Designing an antibody Fv against peroxiredoxin

This site on peroxiredoxin poses a problem of mixed chemistry. Its helices and loops present methionine, valine and alanine alongside polar and charged groups, and a binder has to cover the oily parts without leaving buried polar atoms short of partners. Every structure and binding effect described here is predicted by computation, and none is measured.

Target sequence: MPNKLSMVVFSGTVDKLYPAAIMASGAVAMGMDVEIFLTFYGLDSFRQGQPQTNQKMDVNYAELAPMLAQLMKEKNVPSWYDMLLQAKSMGNVKVHACAMTLDLMGMKKEHLDPIVDDVVGVGEFVSNAKEGEITLFL

Starting Fv: VH: QVQLVQSGAEVKKPGASVKVSCKAFGYTFTILFMHWVRQAPGQGLEWVGWINLANGKTNYAQKFQGRVTMTRDTSISTAYMELSRLRSDDTAVYYCARTGPEPWLYYTMVYWGQGTMVTVSS VL: DIQMTQSPSSVSASVGDRVTIACRASQSVKKLLNWYQQRPGKAPQLLIYAKSNLQSGVPSRFSGSGSGTDFTLTINSLQPEDFATYYCQQHKNGITTFGGGTKLEIK

Computed backbone of the complex, before any changes:
Amino acid sequence: MPNKLSMVVFSGTVDKLYPAAIMASGAVAMGMDVEIFLTFYGLDSFRQGQPQTNQKMDVNYAELAPMLAQLMKEKNVPSWYDMLLQAKSMGNVKVHACAMTLDLMGMKKEHLDPIVDDVVGVGEFVSNAKEGEITLFL
Amino acid sequence: QVQLVQSGAEVKKPGASVKVSCKAFGYTFTILFMHWVRQAPGQGLEWVGWINLANGKTNYAQKFQGRVTMTRDTSISTAYMELSRLRSDDTAVYYCARTGPEPWLYYTMVYWGQGTMVTVSS
Amino acid sequence: DIQMTQSPSSVSASVGDRVTIACRASQSVKKLLNWYQQRPGKAPQLLIYAKSNLQSGVPSRFSGSGSGTDFTLTINSLQPEDFATYYCQQHKNGITTFGGGTKLEIK
């Protein structure tokens, strides 16, 4: 089996984007390849400018947002985007945009942040993920 | 509390090899990267390379390709750097440096050993 | 390899002064830039990571800024313990290079 972590990133809120970046960082540190599939709101959060400005929180966790923001500031936690960028620089991390989602939203790859590597279909992603050791949906 | 303890000073002749050890305490040994950095007397820091402690994969600075070997022994929480075909300009303090436990520090040299002086002279 | 040029090579300053140290990369390293402090006879210590984030225990008088290729370490209101040598370090693509260092001496 390929030593690989595959993640579907559906949610575009920072409460999910931070864990995605943390998992990517950990997998790279363990010598794993990482594949990330951006779909729906996860893909939307990677439009140019969004990774730098997005502060959206899941509505079910809104009461926790001030405490989490304060803790992250106090601990000098970098942004989720910077964590992901570091992981990608230090290991084999591929960020894939969902072809169907781009078509649905009337977007093209050039409308996305440069951290996104390519556009793939869901079938290709699932086939590749099936060969890996860990698959997560966020 | 993370601590890195290195082997003692070495004096070598040109053409010989040296193997410096770095024993880690207070941290899960196999999860992170160990860097090796050297500093010649009166000079700046020079990166030699890193070893991924989980899988043993290495990445060496181009200058040291073919002369350096980094290994680890997970059973005794110890990393090694061996430098062969020594020259007088390899005289330096050699540091091991380990990354932090936080994901954003996995590639940043947070914990440093005390250094090992390696002197190469005829 | 990405070359890191650090300036000045040395600076003399008094307790209470503000000092800036510059670091330039030969190509963009984005935010993958750290700063280290090395006191005489000691191992280096991490000061700043990801260009502007203070490591735990580092006083707030230290700050980092910059982008891409040009980075600055600033020390406000120098203290006696700040007289040391400072190094920038990039780690893009898993390959690390250090700047040449800046020695900060008491005037």
């Amino acid at each position: 089996m390929p030593n690989k972590l595959s993640m579907v990133v559906f949610s575009g809120t920072v409460d999910k984007l931070y864990p995605a970046a943390i998992m990517a960082s950990g997998a790279v540190a363990m010598g794993m390849d990482v594949e990330i599939f951006l779909t729906f709101y996860g893909l939307d959060s990677f439009r140019q400018g969004q990774p730098q400005t997005n502060q959206k929180m899941d509505v079910n966790y809104a009461e926790l947002a001030p405490m989490l923001a304060q803790l992250m500031k106090e601990k000098n936690v970098p942004s989720w985007y910077d964590m992901l960028l570091q992981a990608k620089s230090m290991g084999n991390v591929k960020v894939h945009a969902c072809a169907m989602t781009l078509d649905l939203m009337g977007m093209k790859k050039e409308h996305l942040d440069p951290i996104v590597d390519d556009v793939v279909g869901v079938g290709e992603f699932v086939s590749n993920a099936k060969e890996g050791e860990i698959t997560l949906f966020l | 509390q993370v601590q890195l303890v290195q082997s003692g000073a070495e004096v070598k002749k040109p053409g010989a090899s040296v193997k410096v050890s770095c024993k880690a305490f207070g941290y899960t040994f196999t999860i992170l990267f160990m860097h090796w950095v050297r500093q010649a007397p009166g000079q700046g820091l020079e990166w030699v390379g890193w070893i991924n402690l989980a899988n043993g994969k290495t990445n060496y600075a181009q200058k040291f390709q073919g002369r350096v070997t980094m290994t680890r022994d997970t059973s005794i929480s110890t990393a090694y750097m061996e430098l062969s075909r020594l020259r007088s300009d390899d005289t330096a303090v050699y540091y091991c440096a380990r990354t932090g436990p936080e994901p954003w520090l996995y590639y940043t040299m947070v914990y440093w050993g005390q250094g090992t002086m390696v002197t190469v002279s005829s | 390899d990405i070359q890191m040029t650090q300036s000045p090579s040395s600076v003399s300053a008094s307790v209470g002064d503000r000092v800036t140290i510059a670091c330039r990369a030969s190509q963009s390293v984005k935010k993958l830039l750290n700063w280290y402090q090395q006191r005489p006879g000691k191992a280096p210590q991490l000061l700043i990571y990801a260009k502007s984030n203070l490591q735990s225990g580092v006083p707030s008088r230290f700050s980092g800024s910059g982008s891409g290729t040009d980075f600055t370490l600033t020390i406000n209101s120098l203290q006696p313990e700040d007289f040391a040598t400072y190094y920038c370090q990039q780690h893009k693509n898993g390959i690390t290079t250090f700047g040449g260092g800046t020695k900060l001496e008491i005037k």

Numbering runs sequentially along each chain, not by an antibody scheme, and binder residues are marked heavy or light. Each mutant is compared with the parent, meaning the best design up to that point.

1. What's the verdict on heavy Tyr107Arg? Result: Unfavourable, with weaker predicted binding. The mutation trades an aromatic ring in CDR-H3 for a flexible, positively charged side chain. Neither parent nor mutant can be placed reliably on the target, so contacts cannot explain the loss.

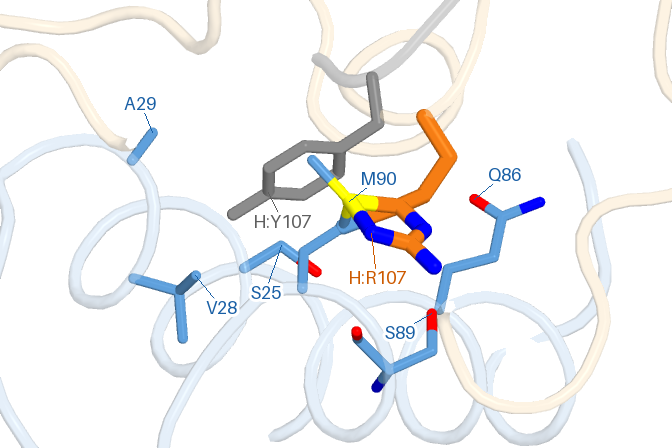
Heavy Tyr107Arg near target Ser25, Val28, Gln86 and Met90, with the old side chain gray, the new one orange and target residues blue. Here and below, any dashes link polar atoms that lie close in one sampled model; the discussion ignores those that don't recur across predictions.

2. Can I order light Leu54His without worrying about losing binding? Result: Yes, predicted binding holds about steady. This CDR-L2 position accepts a polar ring in place of leucine, though how the Fv sits on the target remains uncertain. The parent stays.

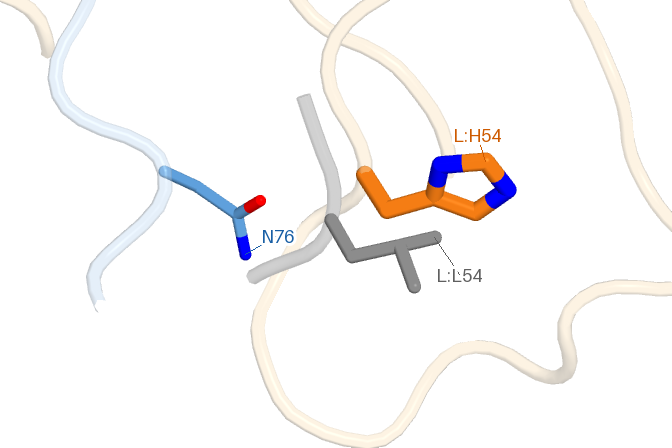
Light Leu54His with target Asn76.

3. How does heavy Ile31Leu compare with the parent in affinity? Result: It is predicted to fall short. The CDR-H1 side chain keeps its size and oily character while its branch point moves. Shape may matter here, but there is no dependable model of either complex to show why.

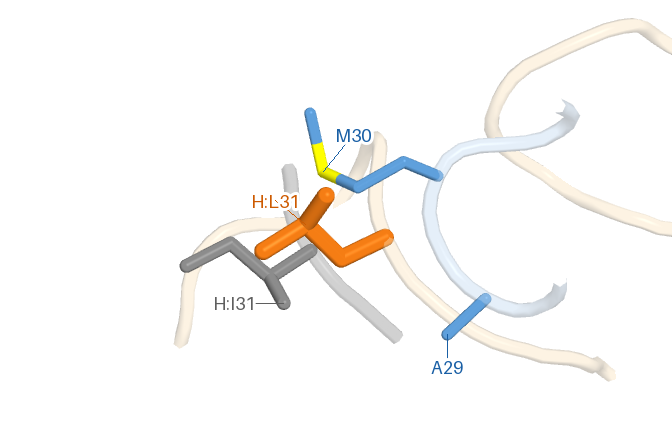
Heavy Ile31Leu with target Ala29 and Met30.

4. What's the verdict on heavy Tyr107Phe? Result: Very favourable, with a large gain in predicted binding. The Fv now takes a well-defined position, with heavy Phe107 nestled among target Ser25, Val28, Gln86, Ala87 and Met90, all on helices. Only a hydroxyl has been removed, which suggests that this largely nonpolar pocket lacks either room or a hydrogen-bond partner for it. This mutant becomes the parent.

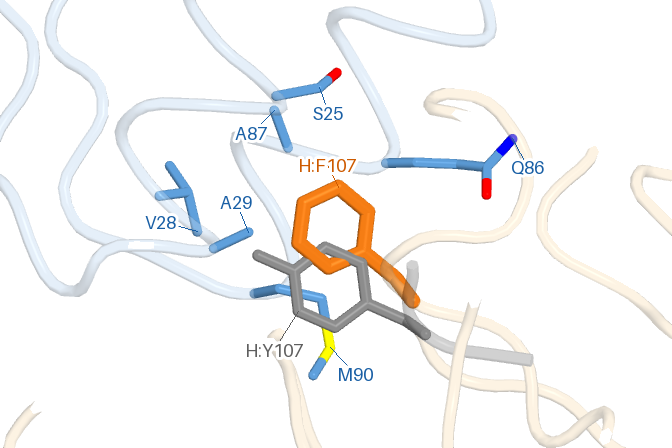
Heavy Tyr107Phe with target Ser25, Val28, Gln86, Ala87 and Met90.

5. Can I order heavy Leu32Lys with heavy Tyr106Arg without losing binding? Result: No, binding is expected to drop. Heavy Lys32 in CDR-H1 grazes target Ala29, as leucine does. In CDR-H3, heavy Tyr106 covers target Ser25, Gly26 and Ala29, whereas arginine lies against target Gln86 and Met90.

The Fv shifts, gaining contacts that include a salt bridge from light Lys30 to target Asp82. However, heavy Trp104 leaves target Val77, and heavy Phe107 leaves target Val28 and Gln86. Disturbed aromatic packing plausibly outweighs the gains, though neither mutation can be blamed alone.

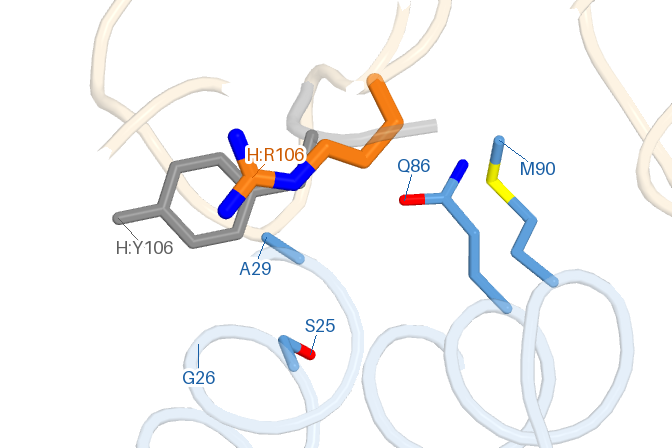
Heavy Tyr106Arg with target Ser25, Gly26, Ala29, Gln86 and Met90.

6. How does light Tyr49His compare with the parent? Result: Its predicted affinity is lower. This framework tyrosine rests on target Pro78 and hydrogen-bonds to the backbone of target Asn76. Histidine keeps the proline contact but loses the bond, probably because it is shorter. Light Asn53 picks up a bond to that residue's backbone, apparently without making up the difference.

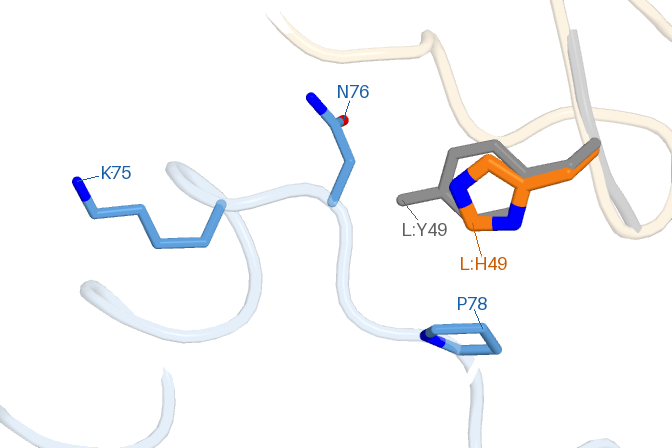
Light Tyr49His with target Lys75, Asn76 and Pro78.

7. What's the verdict on heavy Tyr106Phe with light His91Asn? Result: Neutral, with predicted binding about unchanged. Heavy Phe106 covers target Ser25, Gly26 and Ala29 just as tyrosine does. In CDR-L3, light His91 lies against target Gln86, while asparagine only brushes target Met90. The tyrosine hydroxyl looks dispensable, although the two mutations could offset each other. Neither is kept.

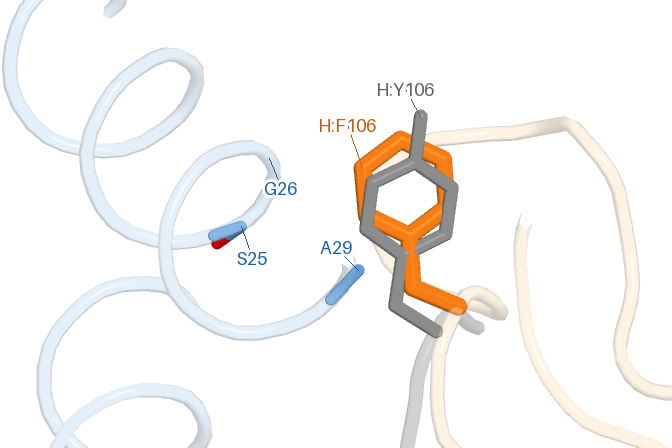
Heavy Tyr106Phe with target Ser25, Gly26 and Ala29.

8. Can I order heavy Leu32Ile without giving up binding? Result: No, predicted binding falls. Leucine's glancing contact with target Ala29 disappears, and light Tyr49 also loses its packing against target Pro78. Isoleucine branches next to the backbone, so it may constrain CDR-H1 and alter how the Fv settles.

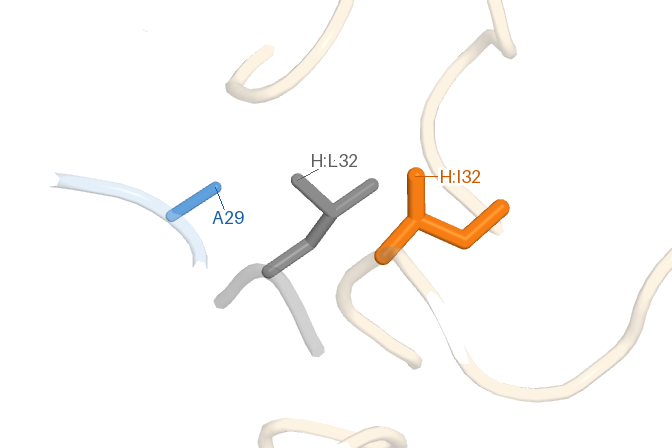
Heavy Leu32Ile with target Ala29.

9. How does heavy Phe107His measure up to the parent? Result: It falls short in computed affinity. Histidine still meets target Val28, Gln86, Ala87 and Met90, but loses target Ser25. Elsewhere, heavy Phe33 reaches target Val28, heavy Asn52 bonds to that residue's backbone, and light His91 bonds to target Ser89. These additions do not rescue the mutant, which suggests that a smaller, polar ring suits the pocket poorly.

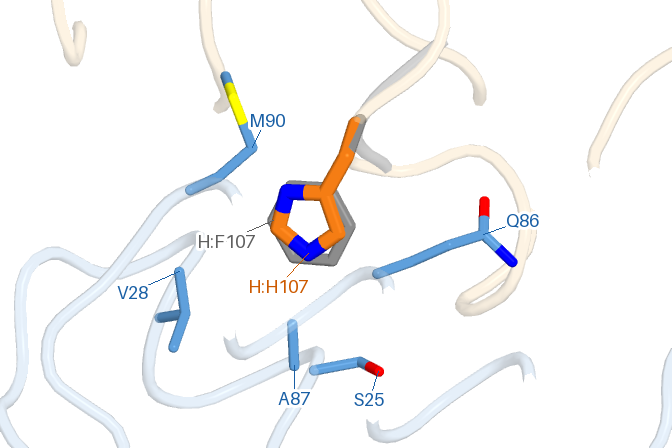
Heavy Phe107His with target Ser25, Val28, Gln86, Ala87 and Met90.

10. What's the verdict on heavy Tyr106Met? Result: Unfavourable, as modelled binding weakens. Methionine touches the same target residues, Ser25, Gly26 and Ala29, and heavy Asn52 gains a hydrogen bond to the backbone of target Val28. The contacts therefore do not explain the loss. One possibility is that a rigid, flat ring covers these small residues better than a flexible chain can.

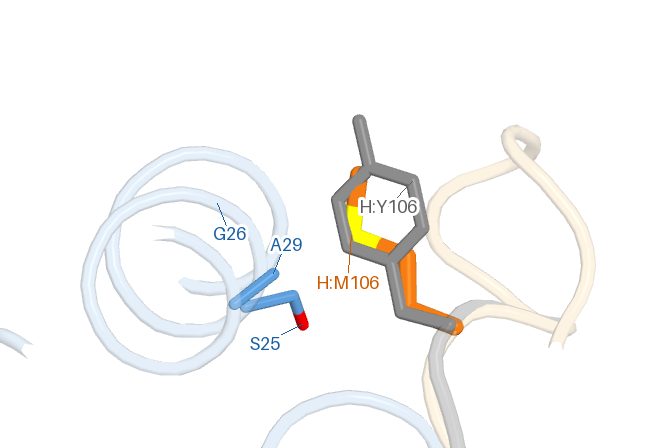
Heavy Tyr106Met with target Ser25, Gly26 and Ala29.

11. Can I order light Asn53Tyr with light Thr96Phe without losing binding? Result: Yes, binding is predicted to improve. In CDR-L2, light Asn53 only skims target Asn76, Val77 and Pro78, whereas tyrosine lies firmly along that loop. In CDR-L3, light Thr96 has no lasting contact, whereas phenylalanine reaches target Met90. Light Leu32 also gains target Ser89, while light His91 loses target Gln86.

Both rings plausibly fill space left open by smaller side chains, but their contributions cannot be separated. The double mutant becomes the parent.

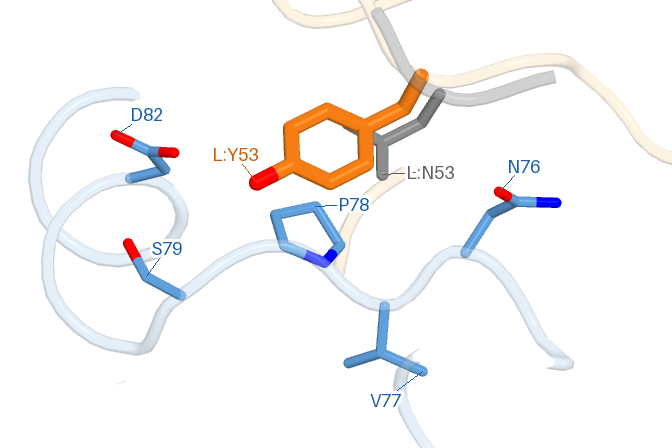
Light Asn53Tyr with target Asn76, Val77, Pro78, Ser79 and Asp82.

12. How does heavy Ala54Gly compare with the parent in affinity? Result: The predictions match closely. Removing this CDR-H2 methyl group ends its contact with target Met30. The backbone hydrogen bond that heavy Leu32 makes with target Ala29 in the current parent also goes, as does the contact of light Tyr53 with target Asn76. Heavy Phe107 gains target Ala29, which may compensate. The parent stays.

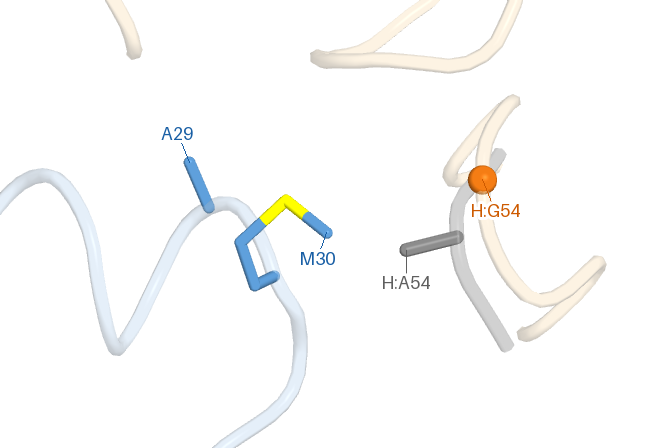
Heavy Ala54Gly with target Ala29 and Met30.

13. What's the verdict on heavy Leu32Ile in the current parent? Result: Unfavourable, with weaker binding predicted. The main-chain hydrogen bond between heavy Leu32 and target Ala29 is lost, and isoleucine holds no contact of its own. A similar outcome in two parents supports the idea that branching beside the backbone hinders this loop's approach.

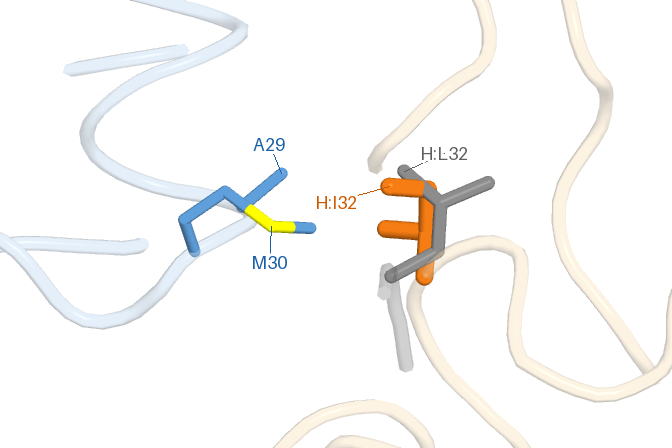
Heavy Leu32Ile with target Ala29 and Met30.

14. Can I order light Leu54Ile without worrying about binding? Result: Yes, binding is expected to hold steady. Both residues hydrogen-bond to target Asn76 through their own backbone. The side chain thus seems to matter little, consistent with the neutral histidine mutant at this position. The parent keeps its leucine.

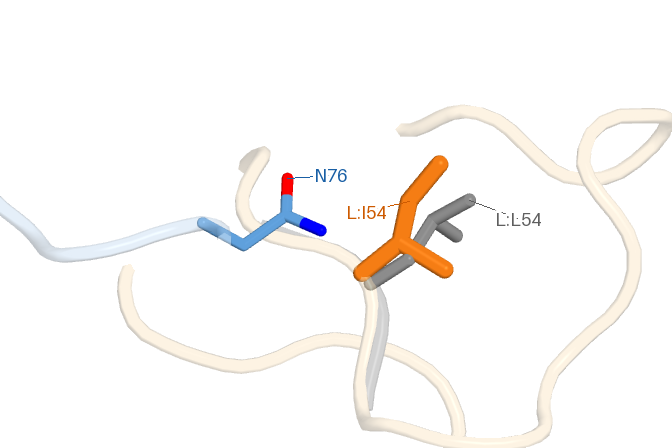
Light Leu54Ile with target Asn76.

15. How does heavy Tyr106Lys compare with the parent? Result: It trails in predicted affinity. Lysine keeps contact with target Ala29 but gives up target Ser25 and Gly26. Heavy Ile31 moves against target Ala29, while heavy Leu32 loses its backbone bond there. A narrow, charged chain appears to be a poor substitute for a ring on this helix face.

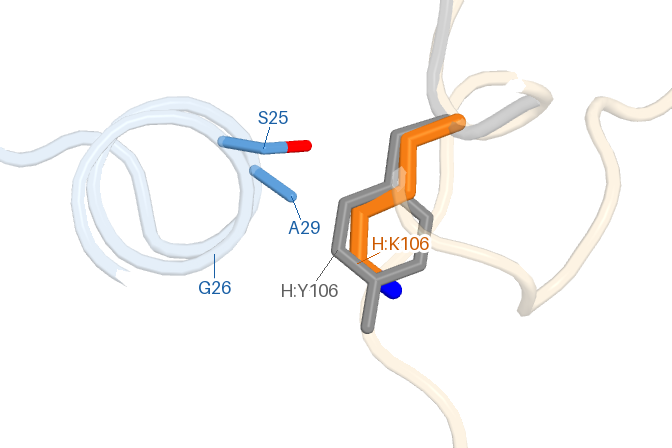
Heavy Tyr106Lys with target Ser25, Gly26 and Ala29.

16. What's the verdict on heavy Leu32Gly? Result: Favourable, as predicted binding improves. Glycine keeps the main-chain hydrogen bond with target Ala29, and light Tyr53 gains a bond to the backbone of target Ser79. This CDR-H1 position seems to work through its backbone, and removing the side chain may relieve crowding or strain. The mutation is kept.

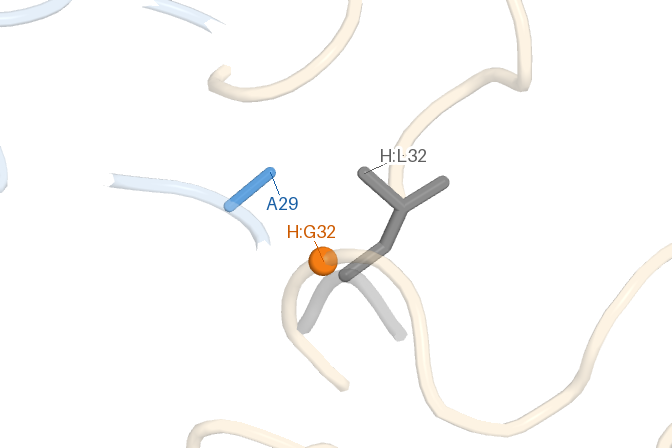
Heavy Leu32Gly with target Ala29.

The best design in the series carries heavy Leu32Gly, heavy Tyr107Phe, light Asn53Tyr and light Thr96Phe. It ranks far above the start in predicted binding, and its interface is modelled with confidence.

Final Fv: VH: QVQLVQSGAEVKKPGASVKVSCKAFGYTFTIGFMHWVRQAPGQGLEWVGWINLANGKTNYAQKFQGRVTMTRDTSISTAYMELSRLRSDDTAVYYCARTGPEPWLYFTMVYWGQGTMVTVSS VL: DIQMTQSPSSVSASVGDRVTIACRASQSVKKLLNWYQQRPGKAPQLLIYAKSYLQSGVPSRFSGSGSGTDFTLTINSLQPEDFATYYCQQHKNGIFTFGGGTKLEIK

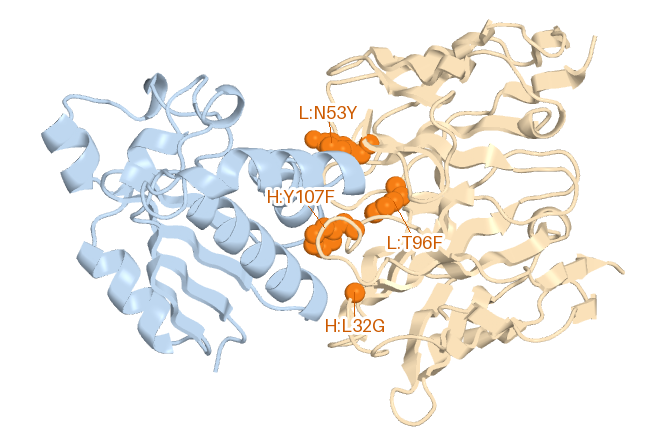
The whole final complex, with the target pale blue, the binder pale orange and side chains that differ from the start as orange spheres.

For this target, the predictions favour an aromatic core in CDR-H3. Above all, they favour phenylalanine at heavy 107, in the pocket lined by target Val28, Ala87 and Met90. Heavy 106 does best with a flat ring, tyrosine or probably phenylalanine, over target Ser25, Gly26 and Ala29. Heavy Trp104 lies against target Val77, Pro78 and Met83, though no mutant tests it.

Around that core, they favour glycine at heavy 32 for its backbone approach to target Ala29, and tyrosine at light 49 to reach the backbone of target Asn76. Light Tyr53 and light Phe96 are favoured as a pair, covering the target's Val77 to Ser79 loop and Met90 respectively. Heavy 54 and light 54 tolerate the changes tried.

The predictions argue against polar or charged groups at heavy 107, flexible chains at heavy 106, isoleucine at heavy 32 and histidine at light 49. Leucine at heavy 31 also ranks lower, for unclear reasons. In this series, extra hydrogen bonds or a salt bridge elsewhere do not make up for disturbing the aromatic core.